The target was a DUF6966 domain-containing protein from Candidatus Berkiella cookevillensis.

Target sequence: MCKRRKVTQSEEMIKIIKEIMILIEYDYIGKENRYYKYFEIVLERLNKPHDLKKMVKELRGLFGGMGTFNDFLLHKDLVTLLIEENDRLEEQKENLFSLCEEILGSDFK

Starting nanobody sequence: EVQLVESGGGVVQPGGSLRLSCVASRITVSSSFMAWYRQTPGNQRDWLATIFPKGRARYADSVKGRFTVSRDNAKNTVYLQMNSLRPEDTALYYCRDSFKDYWGQGTLVTVSS

This is the structural model for those sequences.
Amino acid sequence: MCKRRKVTQSEEMIKIIKEIMILIEYDYIGKENRYYKYFEIVLERLNKPHDLKKMVKELRGLFGGMGTFNDFLLHKDLVTLLIEENDRLEEQKENLFSLCEEILGSDFK
Amino acid sequence: EVQLVESGGGVVQPGGSLRLSCVASRITVSSSFMAWYRQTPGNQRDWLATIFPKGRARYADSVKGRFTVSRDNAKNTVYLQMNSLRPEDTALYYCRDSFKDYWGQGTLVTVSS
């Protein structure tokens, strides 16, 4: 019997991170962006046996004030922001943060 | 330096409502990820809701549809409106500034018939 409609927290995180990586590809730096490369490593770890709570504690560093992933914005070129893509990215940042908080607040993680 | 003061807890019957307040100082609530957690004895703190700088909110499945987080920027205050309260909502409720990892002292909510 295969699993249907039920999504683990690791699977949900993979979906969010893939969406973020697709959005980062719109940036004029593309896949050379440091956050794209960081998320590639995170995805590799999530697709292997892993300690999700430990990984989420590391991911917390993405969210803070200035100079973190939280203030990273997508640009079409050196001077032009990608308005719609940045709105979508902000939503995914919020989704990732909320999933991280849910994981850290859950018992036995 | 940062102070978060929760209030509004009390005793309420099942099905009742309460509004919790979290007054912040030395931070601006609209510039941080402001969150609510709760804790029962012997358990870790459970995340309930976060309000983000743009005003969007996210909720844990256990409270979605019953709890609403909001804020008043002029008063530098975050609120948690709790409706349709159940005995399992009995807990100590905490406000948190996620950027500074700072917590209030908590306010007790008891849901009992």
């Amino acid at each position: 019997m295969c699993k249907r409609r039920k999504v683990t927290q690791s699977e949900e995180m993979i979906k969010i991170i893939k969406e973020i990586m697709i959005l980062i590809e719109y940036d004029y730096i593309g896949k050379e962006n440091r956050y794209y490369k960081y998320f590639e490593i995170v995805l590799e770890r999530l697709n292997k046996p892993h300690d999700l709570k430990k990984m989420v504690k590391e991911l917390r560093g993405l969210f803070g004030g200035m100079g973190t992933f939280n203030d990273f914005l997508l640009h079409k070129d050196l001077v032009t922001l990608l308005i719609e893509e940045n709105d979508r990215l902000e939503e995914q940042k919020e989704n990732l943060f909320s999933l991280c908080e849910e994981i850290l607040g859950s018992d036995f993680k | 330096e940062v102070q978060l003061v929760e209030s509004g807890g009390g005793v309420v019957q099942p099905g009742g409502s309460l509004r919790l307040s979290c007054v912040a100082s030395r931070i601006t609530v609209s510039s941080s990820f402001m969150a609510w957690y709760r804790q029962t004895p012997g358990n870790q703190r459970d995340w309930l809701a976060t309000i983000f700088p743009k005003g969007r909110a996210r909720y844990a499945d256990s409270v979605k549809g019953r709890f609403t987080v909001s804020r008043d920027n002029a008063k530098n205050t975050v609120y948690l409106q709790m409706n349709s309260l159940r005995p399992e909502d009995t807990a100590l409720y905490y406000c948190r500034d996620s950027f500074k990892d700072y917590w209030g002292q908590g306010t007790l909510v008891t849901v009992s018939s």

All structures and binding effects described here were inferred by computation, and none was measured.

The first candidate, R56H with S98W, was annotated as sharply lowering predicted affinity. In the starting binder, Arg56 of CDR2 lay against the target's Glu94 and formed a salt bridge with it, while Ser98 of CDR3 rested on the target's Phe97. The variant could not be placed on the target with confidence. Histidine is shorter than arginine and mostly uncharged, and tryptophan needs far more room than serine, so either substitution could have been responsible. The starting design remained the parent sequence.

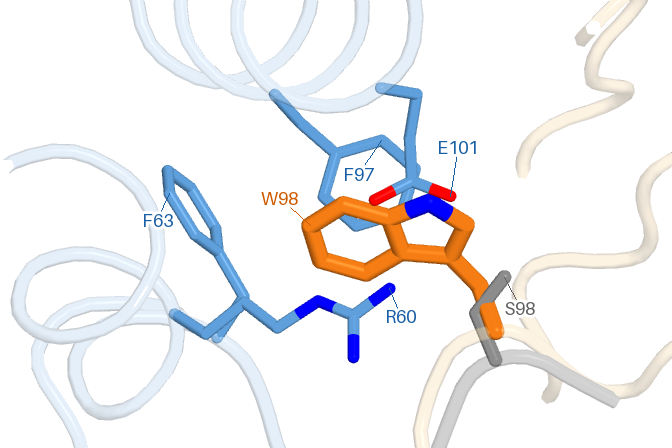
S98W laid onto the parent's pose, with the old side chain in gray, the new one in orange, and target residues Arg60, Phe63, Phe97 and Glu101 in blue. Dashes in these pictures mark polar contacts in a single prediction; the text follows the consensus of the predictions, so the two can differ.

Introducing F52Y into the binder greatly decreased its predicted affinity. Phe52, in CDR2, had packed against the target's Glu94 and Phe97. Tyrosine keeps that ring and adds only a hydroxyl, yet no reliable complex emerged. The hydroxyl may have lacked room or a partner in this particular sequence, but there were no trustworthy contacts to check that against.

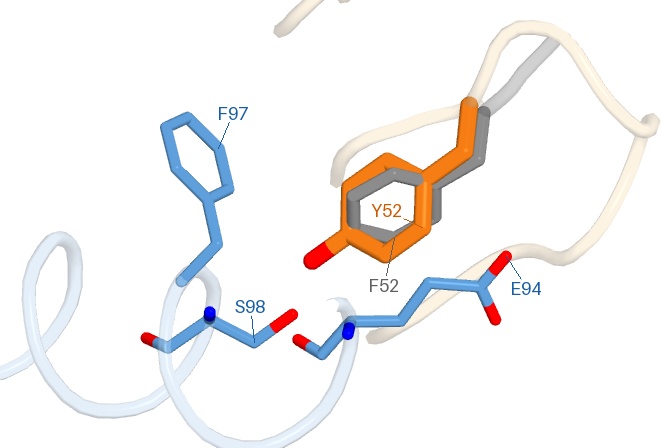
F52Y laid onto the parent's pose, beside target residues Glu94, Phe97 and Ser98.

Carrying F52I, the nanobody was predicted to be a much weaker binder than the parent sequence. Isoleucine preserved the hydrophobic character of the position, but the binding mode became uncertain. This suggested that a branched aliphatic chain was a poor stand-in for a flat ring against the target's Glu94 and Phe97.

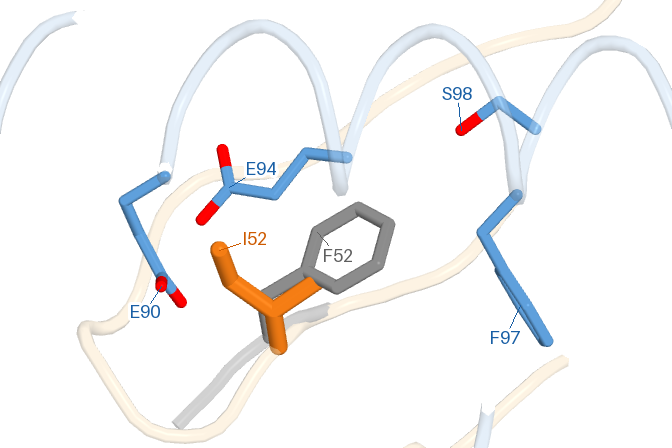
F52I superimposed on the parent's pose, with target residues Glu90, Glu94, Phe97 and Ser98.

The F52K variant was also a far weaker binder than the parent sequence in the calculations. A lysine might in principle have paired with the target's Glu94, but no dependable arrangement was found. As with isoleucine, losing the aromatic face next to the target's Phe97 was a plausible cost.

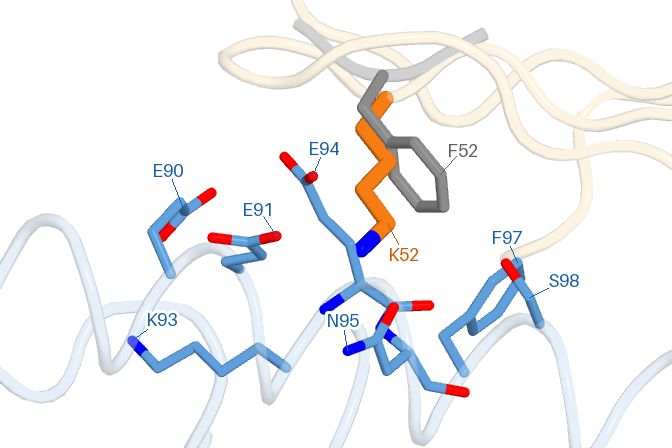
F52K laid onto the parent's pose, among target residues including Glu90, Lys93, Glu94 and Phe97.

The next candidate, S98L, was a large regression from the parent sequence in predicted binding. The binder's Ser98 sat against the target's Phe97, which might seem an inviting neighbor for leucine, but the variant had no well-defined position on the target. The site may simply have been too tight, a reading that also fitted the earlier candidate with tryptophan there.

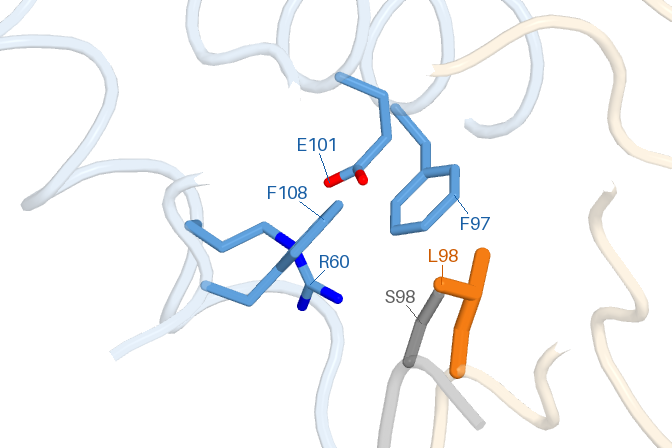
S98L in the binder, with target residues Arg60, Phe97, Glu101 and Phe108.

Variant T50D was computed to be strongly affinity-lowering. Thr50 of CDR2 had only grazed the target's Phe97, so little direct contact was at stake, and yet the aspartate version yielded no convincing complex. One likely difficulty was a new negative charge beside an aromatic ring, on a target helix already rich in glutamates.

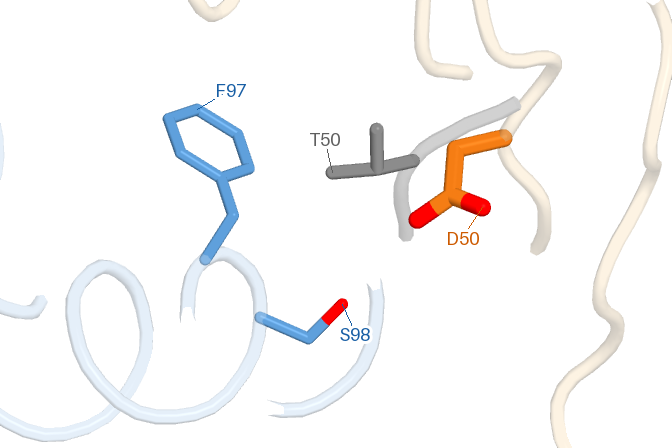
T50D, with target residues Phe97 and Ser98.

Putting R56N into the binder markedly reduced its expected affinity. Asparagine could not reproduce the salt bridge from Arg56 to the target's Glu94, and the model gave no reliable picture of what it did instead. This result alone could not distinguish a need for arginine from a poor fit of the amide.

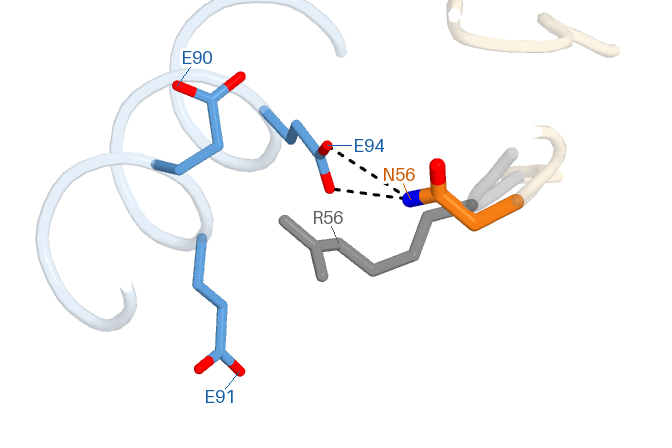
R56N, with target residues Glu90, Glu91 and Glu94.

With F52I and R58A together, the nanobody was expected to bind far more weakly than the parent sequence. Arg58 of CDR2 had made a salt bridge to the target's Glu94, hydrogen-bonded to its Asn95 and leaned on its Ser98. Alanine can supply neither polar interaction, and the variant's placement was unresolved. Since F52I had already been very damaging alone, the cost of R58A could not be separated out.

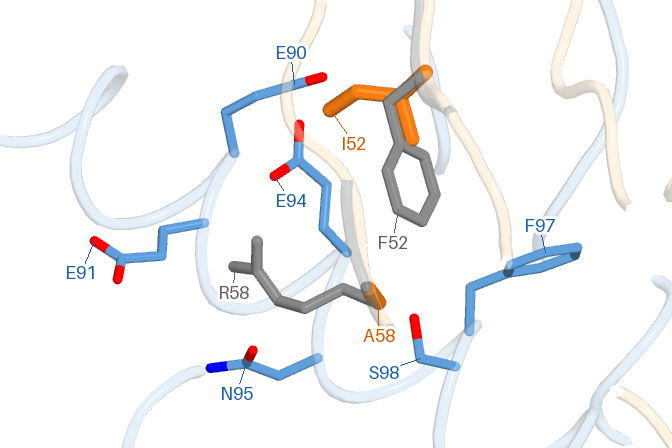
F52I and R58A laid onto the parent's pose, with target residues including Glu94, Asn95, Phe97 and Ser98.

The R56P variant was modelled as a much weaker binder than the parent sequence. Proline removed the charge that had paired with the target's Glu94 and offered no hydrogen-bond donor in return. It may also have distorted the CDR2 turn, though the complex was too uncertain to show this.

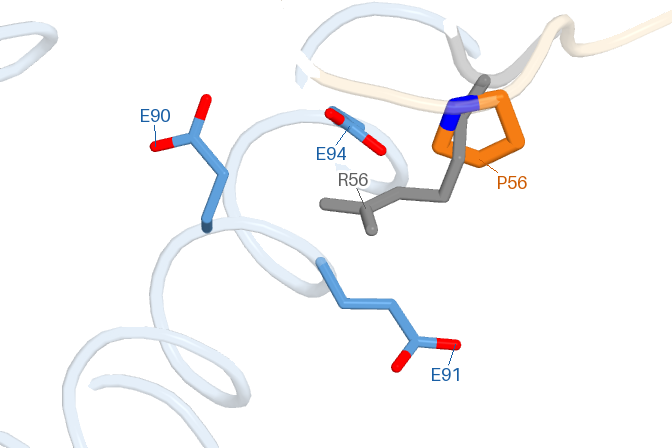
R56P superimposed on the parent's pose, near target residues Glu90, Glu91 and Glu94.

For F33I combined with F52Y, the prediction was a steep regression from the parent sequence. Phe33 of CDR1 and Phe52 of CDR2 had both packed against the target's Phe97, and with both altered no credible binding mode remained. F52Y had fared similarly by itself, so all that could be said of isoleucine at 33 was that it brought no rescue.

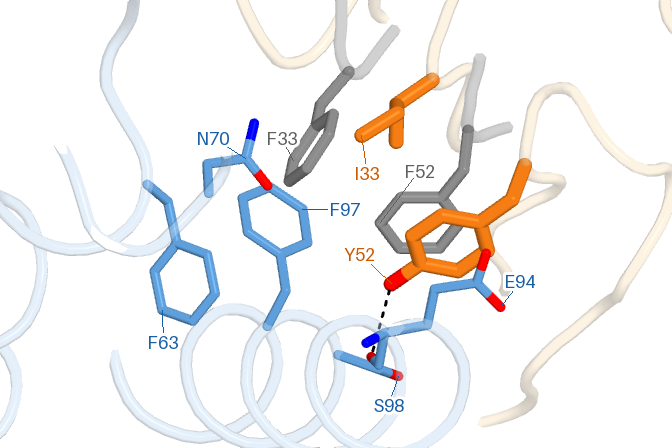
F33I and F52Y, with target residues Phe63, Asn70, Glu94, Phe97 and Ser98.

The candidate pairing F52K with F99H was annotated as severely lowering computed affinity. Phe99 of CDR3 had lain against Gly64 in a target loop, and histidine put a smaller, more polar ring there. Again the binder could not be positioned reliably. Lysine at 52 was enough to account for that, leaving the effect of histidine unknown.

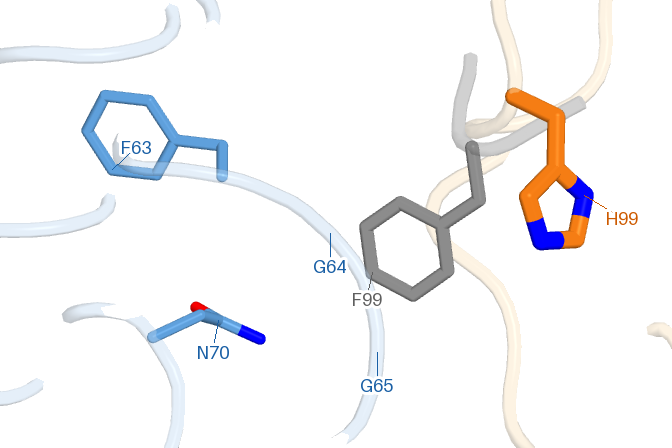
F99H laid onto the parent's pose, with target residues Phe63, Gly64, Gly65 and Asn70.

Introducing R56S into the binder increased its predicted affinity for the target. Ser56 replaced the arginine's packing and salt bridge with a hydrogen bond to the same target residue, Glu94. The charge was therefore dispensable, and a small hydroxyl seemed to fit where asparagine and proline had not.

Contacts also shifted elsewhere. In the framework, Tyr37 gained packing against the target's Gly105, Trp47 gained a hydrogen bond to its Glu101, and Gln44 exchanged packing against its Ser106 for a hydrogen bond to the backbone of its Leu104. The binder's Arg96 lost a salt bridge to the target's Glu101 but also escaped the like charge of the target's Arg60. Some of the benefit may have come from this wider adjustment. The R56S variant became the parent sequence.

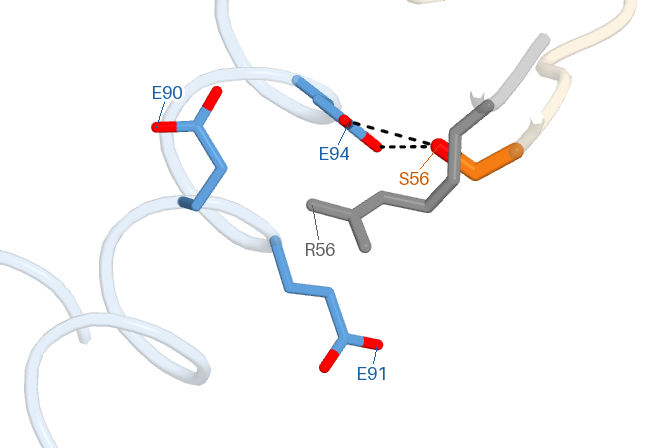
R56S, with target residues Glu90, Glu91 and Glu94.

Carrying K54T as well, the nanobody was predicted to be a stronger binder than its parent. Lys54 of CDR2 had formed a salt bridge with the target's Asp87 in the starting design, but after R56S it only brushed that residue and Glu90. Thr54 packed against the target's Glu90 and hydrogen-bonded to its Glu94. A short, well-placed hydroxyl apparently served this acidic patch better than a long, loosely engaged cation. The substitution was kept.

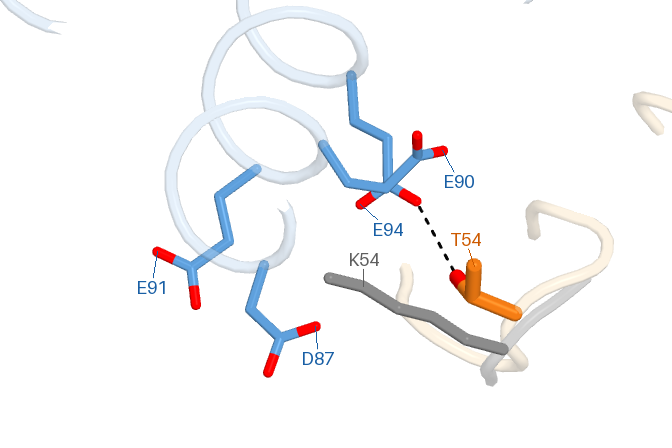
K54T, with target residues Asp87, Glu90, Glu91 and Glu94.

The F99L variant of this binder was computed to bind far more strongly than the parent sequence. Phe99 had packed against the target's Phe63 and Gly64, with a hydrogen bond from its own backbone to the target's Arg60. Leu99 retained that bond and the Phe63 contact, but traded Gly64 for the target's Phe97. Leucine probably nestled between the target's aromatic rings, which offer a better hydrophobic surface than glycine does. F99L joined R56S and K54T in the parent sequence.

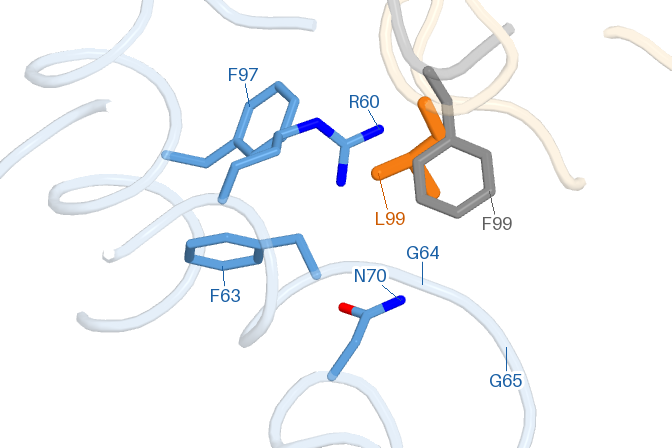
F99L, with target residues including Arg60, Phe63, Gly64 and Phe97.

The candidate bearing R58G was a major regression in predicted binding. In the parent, Arg58 tied the binder to the target helix through a hydrogen bond to the Glu91 backbone, a salt bridge to Glu94, a hydrogen bond to Asn95 and packing against Ser98. With glycine, the binder adopted a different pose, in which residue 58 merely skimmed the target's Gly61. The arginine thus appeared to help set the orientation of the whole nanobody, and it was retained.

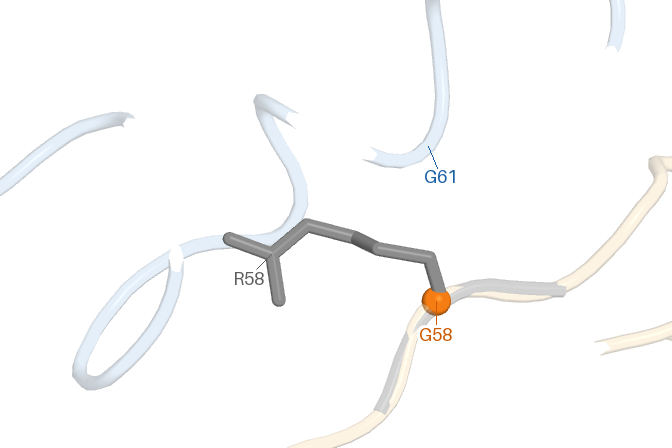
R58G, with the parent binder laid onto the variant's pose near target residue Gly61.

Variant D101W was annotated as strongly affinity-lowering in the model. The binder's Asp101, in CDR3, had made only marginal contact with the target's Lys109, and tryptophan made equally marginal contact with its Phe108. Those contacts hardly explained so large a drop. However, the backbone hydrogen bond from the binder's Leu99 to the target's Arg60 disappeared, suggesting that the bulky ring had disturbed CDR3. The parent kept its aspartate.

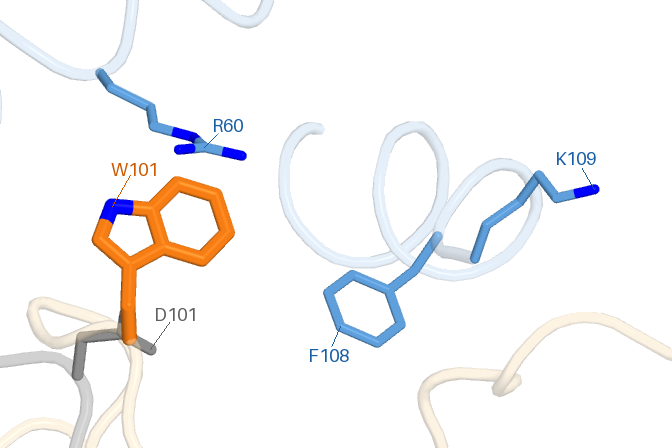
D101W in the binder, with target residues Arg60, Phe108 and Lys109.

Introducing F33Y and F52Y together increased the binder's predicted affinity. Tyr33 still packed against the target's Phe97 and added a hydrogen bond to its Asn70. Tyr52 stayed against the target's Glu94 and Phe97, while gaining hydrogen bonds to the target backbone at Glu94 and Ser98 and to the side chain of that serine. The binder's Thr54 lost its packing against the target's Glu90.

Both rings had thus kept their places and found partners for their hydroxyls. Yet F52Y had been very unfavorable in the starting design, both alone and with F33I. The difference could have come from Tyr33, from the substitutions acquired in between, or from both, so neither tyrosine could be credited separately. Both were carried forward.

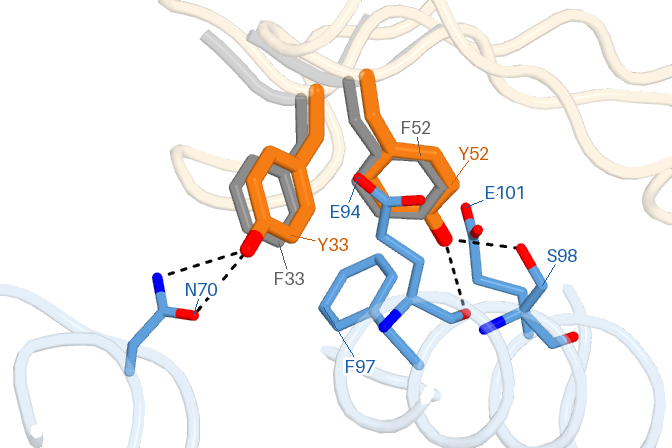
F33Y and F52Y, with target residues Asn70, Glu94, Phe97, Ser98 and Glu101.

The best design overall combined F33Y, F52Y, K54T, R56S and F99L. It was predicted to bind far better than the starting nanobody, and its interface was modelled with confidence.

Final sequence: EVQLVESGGGVVQPGGSLRLSCVASRITVSSSYMAWYRQTPGNQRDWLATIYPTGSARYADSVKGRFTVSRDNAKNTVYLQMNSLRPEDTALYYCRDSLKDYWGQGTLVTVSS

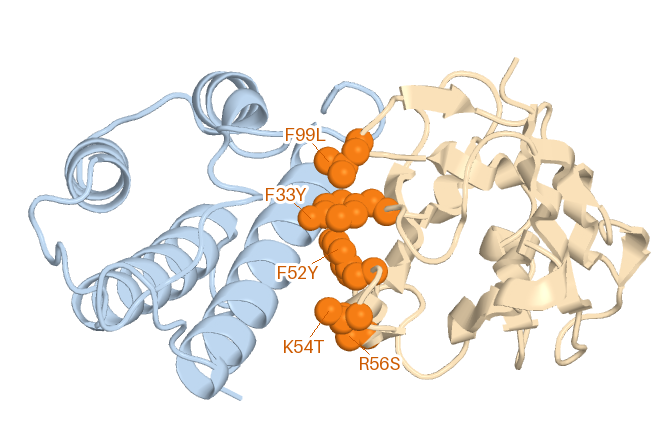
The whole final complex, with the target in pale blue, the binder in pale orange and the side chains that differ from the start as orange spheres.

Taken together, the predictions favored a binder that surrounded the target's Phe97 with closely fitting side chains: aromatic rings at binder positions 33 and 52, a small serine at 98, and a leucine at 99 that also reached the target's Phe63. Tyrosines were favored at 33 and 52 as a pair, in a sequence that already held Thr54, Ser56 and Leu99.

Along the target's acidic helix, the predictions favored short hydroxyl side chains at binder positions 54 and 56, hydrogen-bonded to the target's Glu94, with arginine at 58 supplying the salt bridge. Farther along, the target's Glu101 took hydrogen bonds from the binder's Tyr37, Trp47, Thr50 and Ser98, although the framework positions were never varied.

The changes to avoid, by the same predictions, were a nonaromatic residue at binder position 52, an acid at 50, asparagine or proline at 56, added bulk at 98 or 101, and removal of Arg58. On this acidic surface, positive charge seemed valuable where it was firmly engaged, while elsewhere shape and well-placed hydrogen bonds counted for more.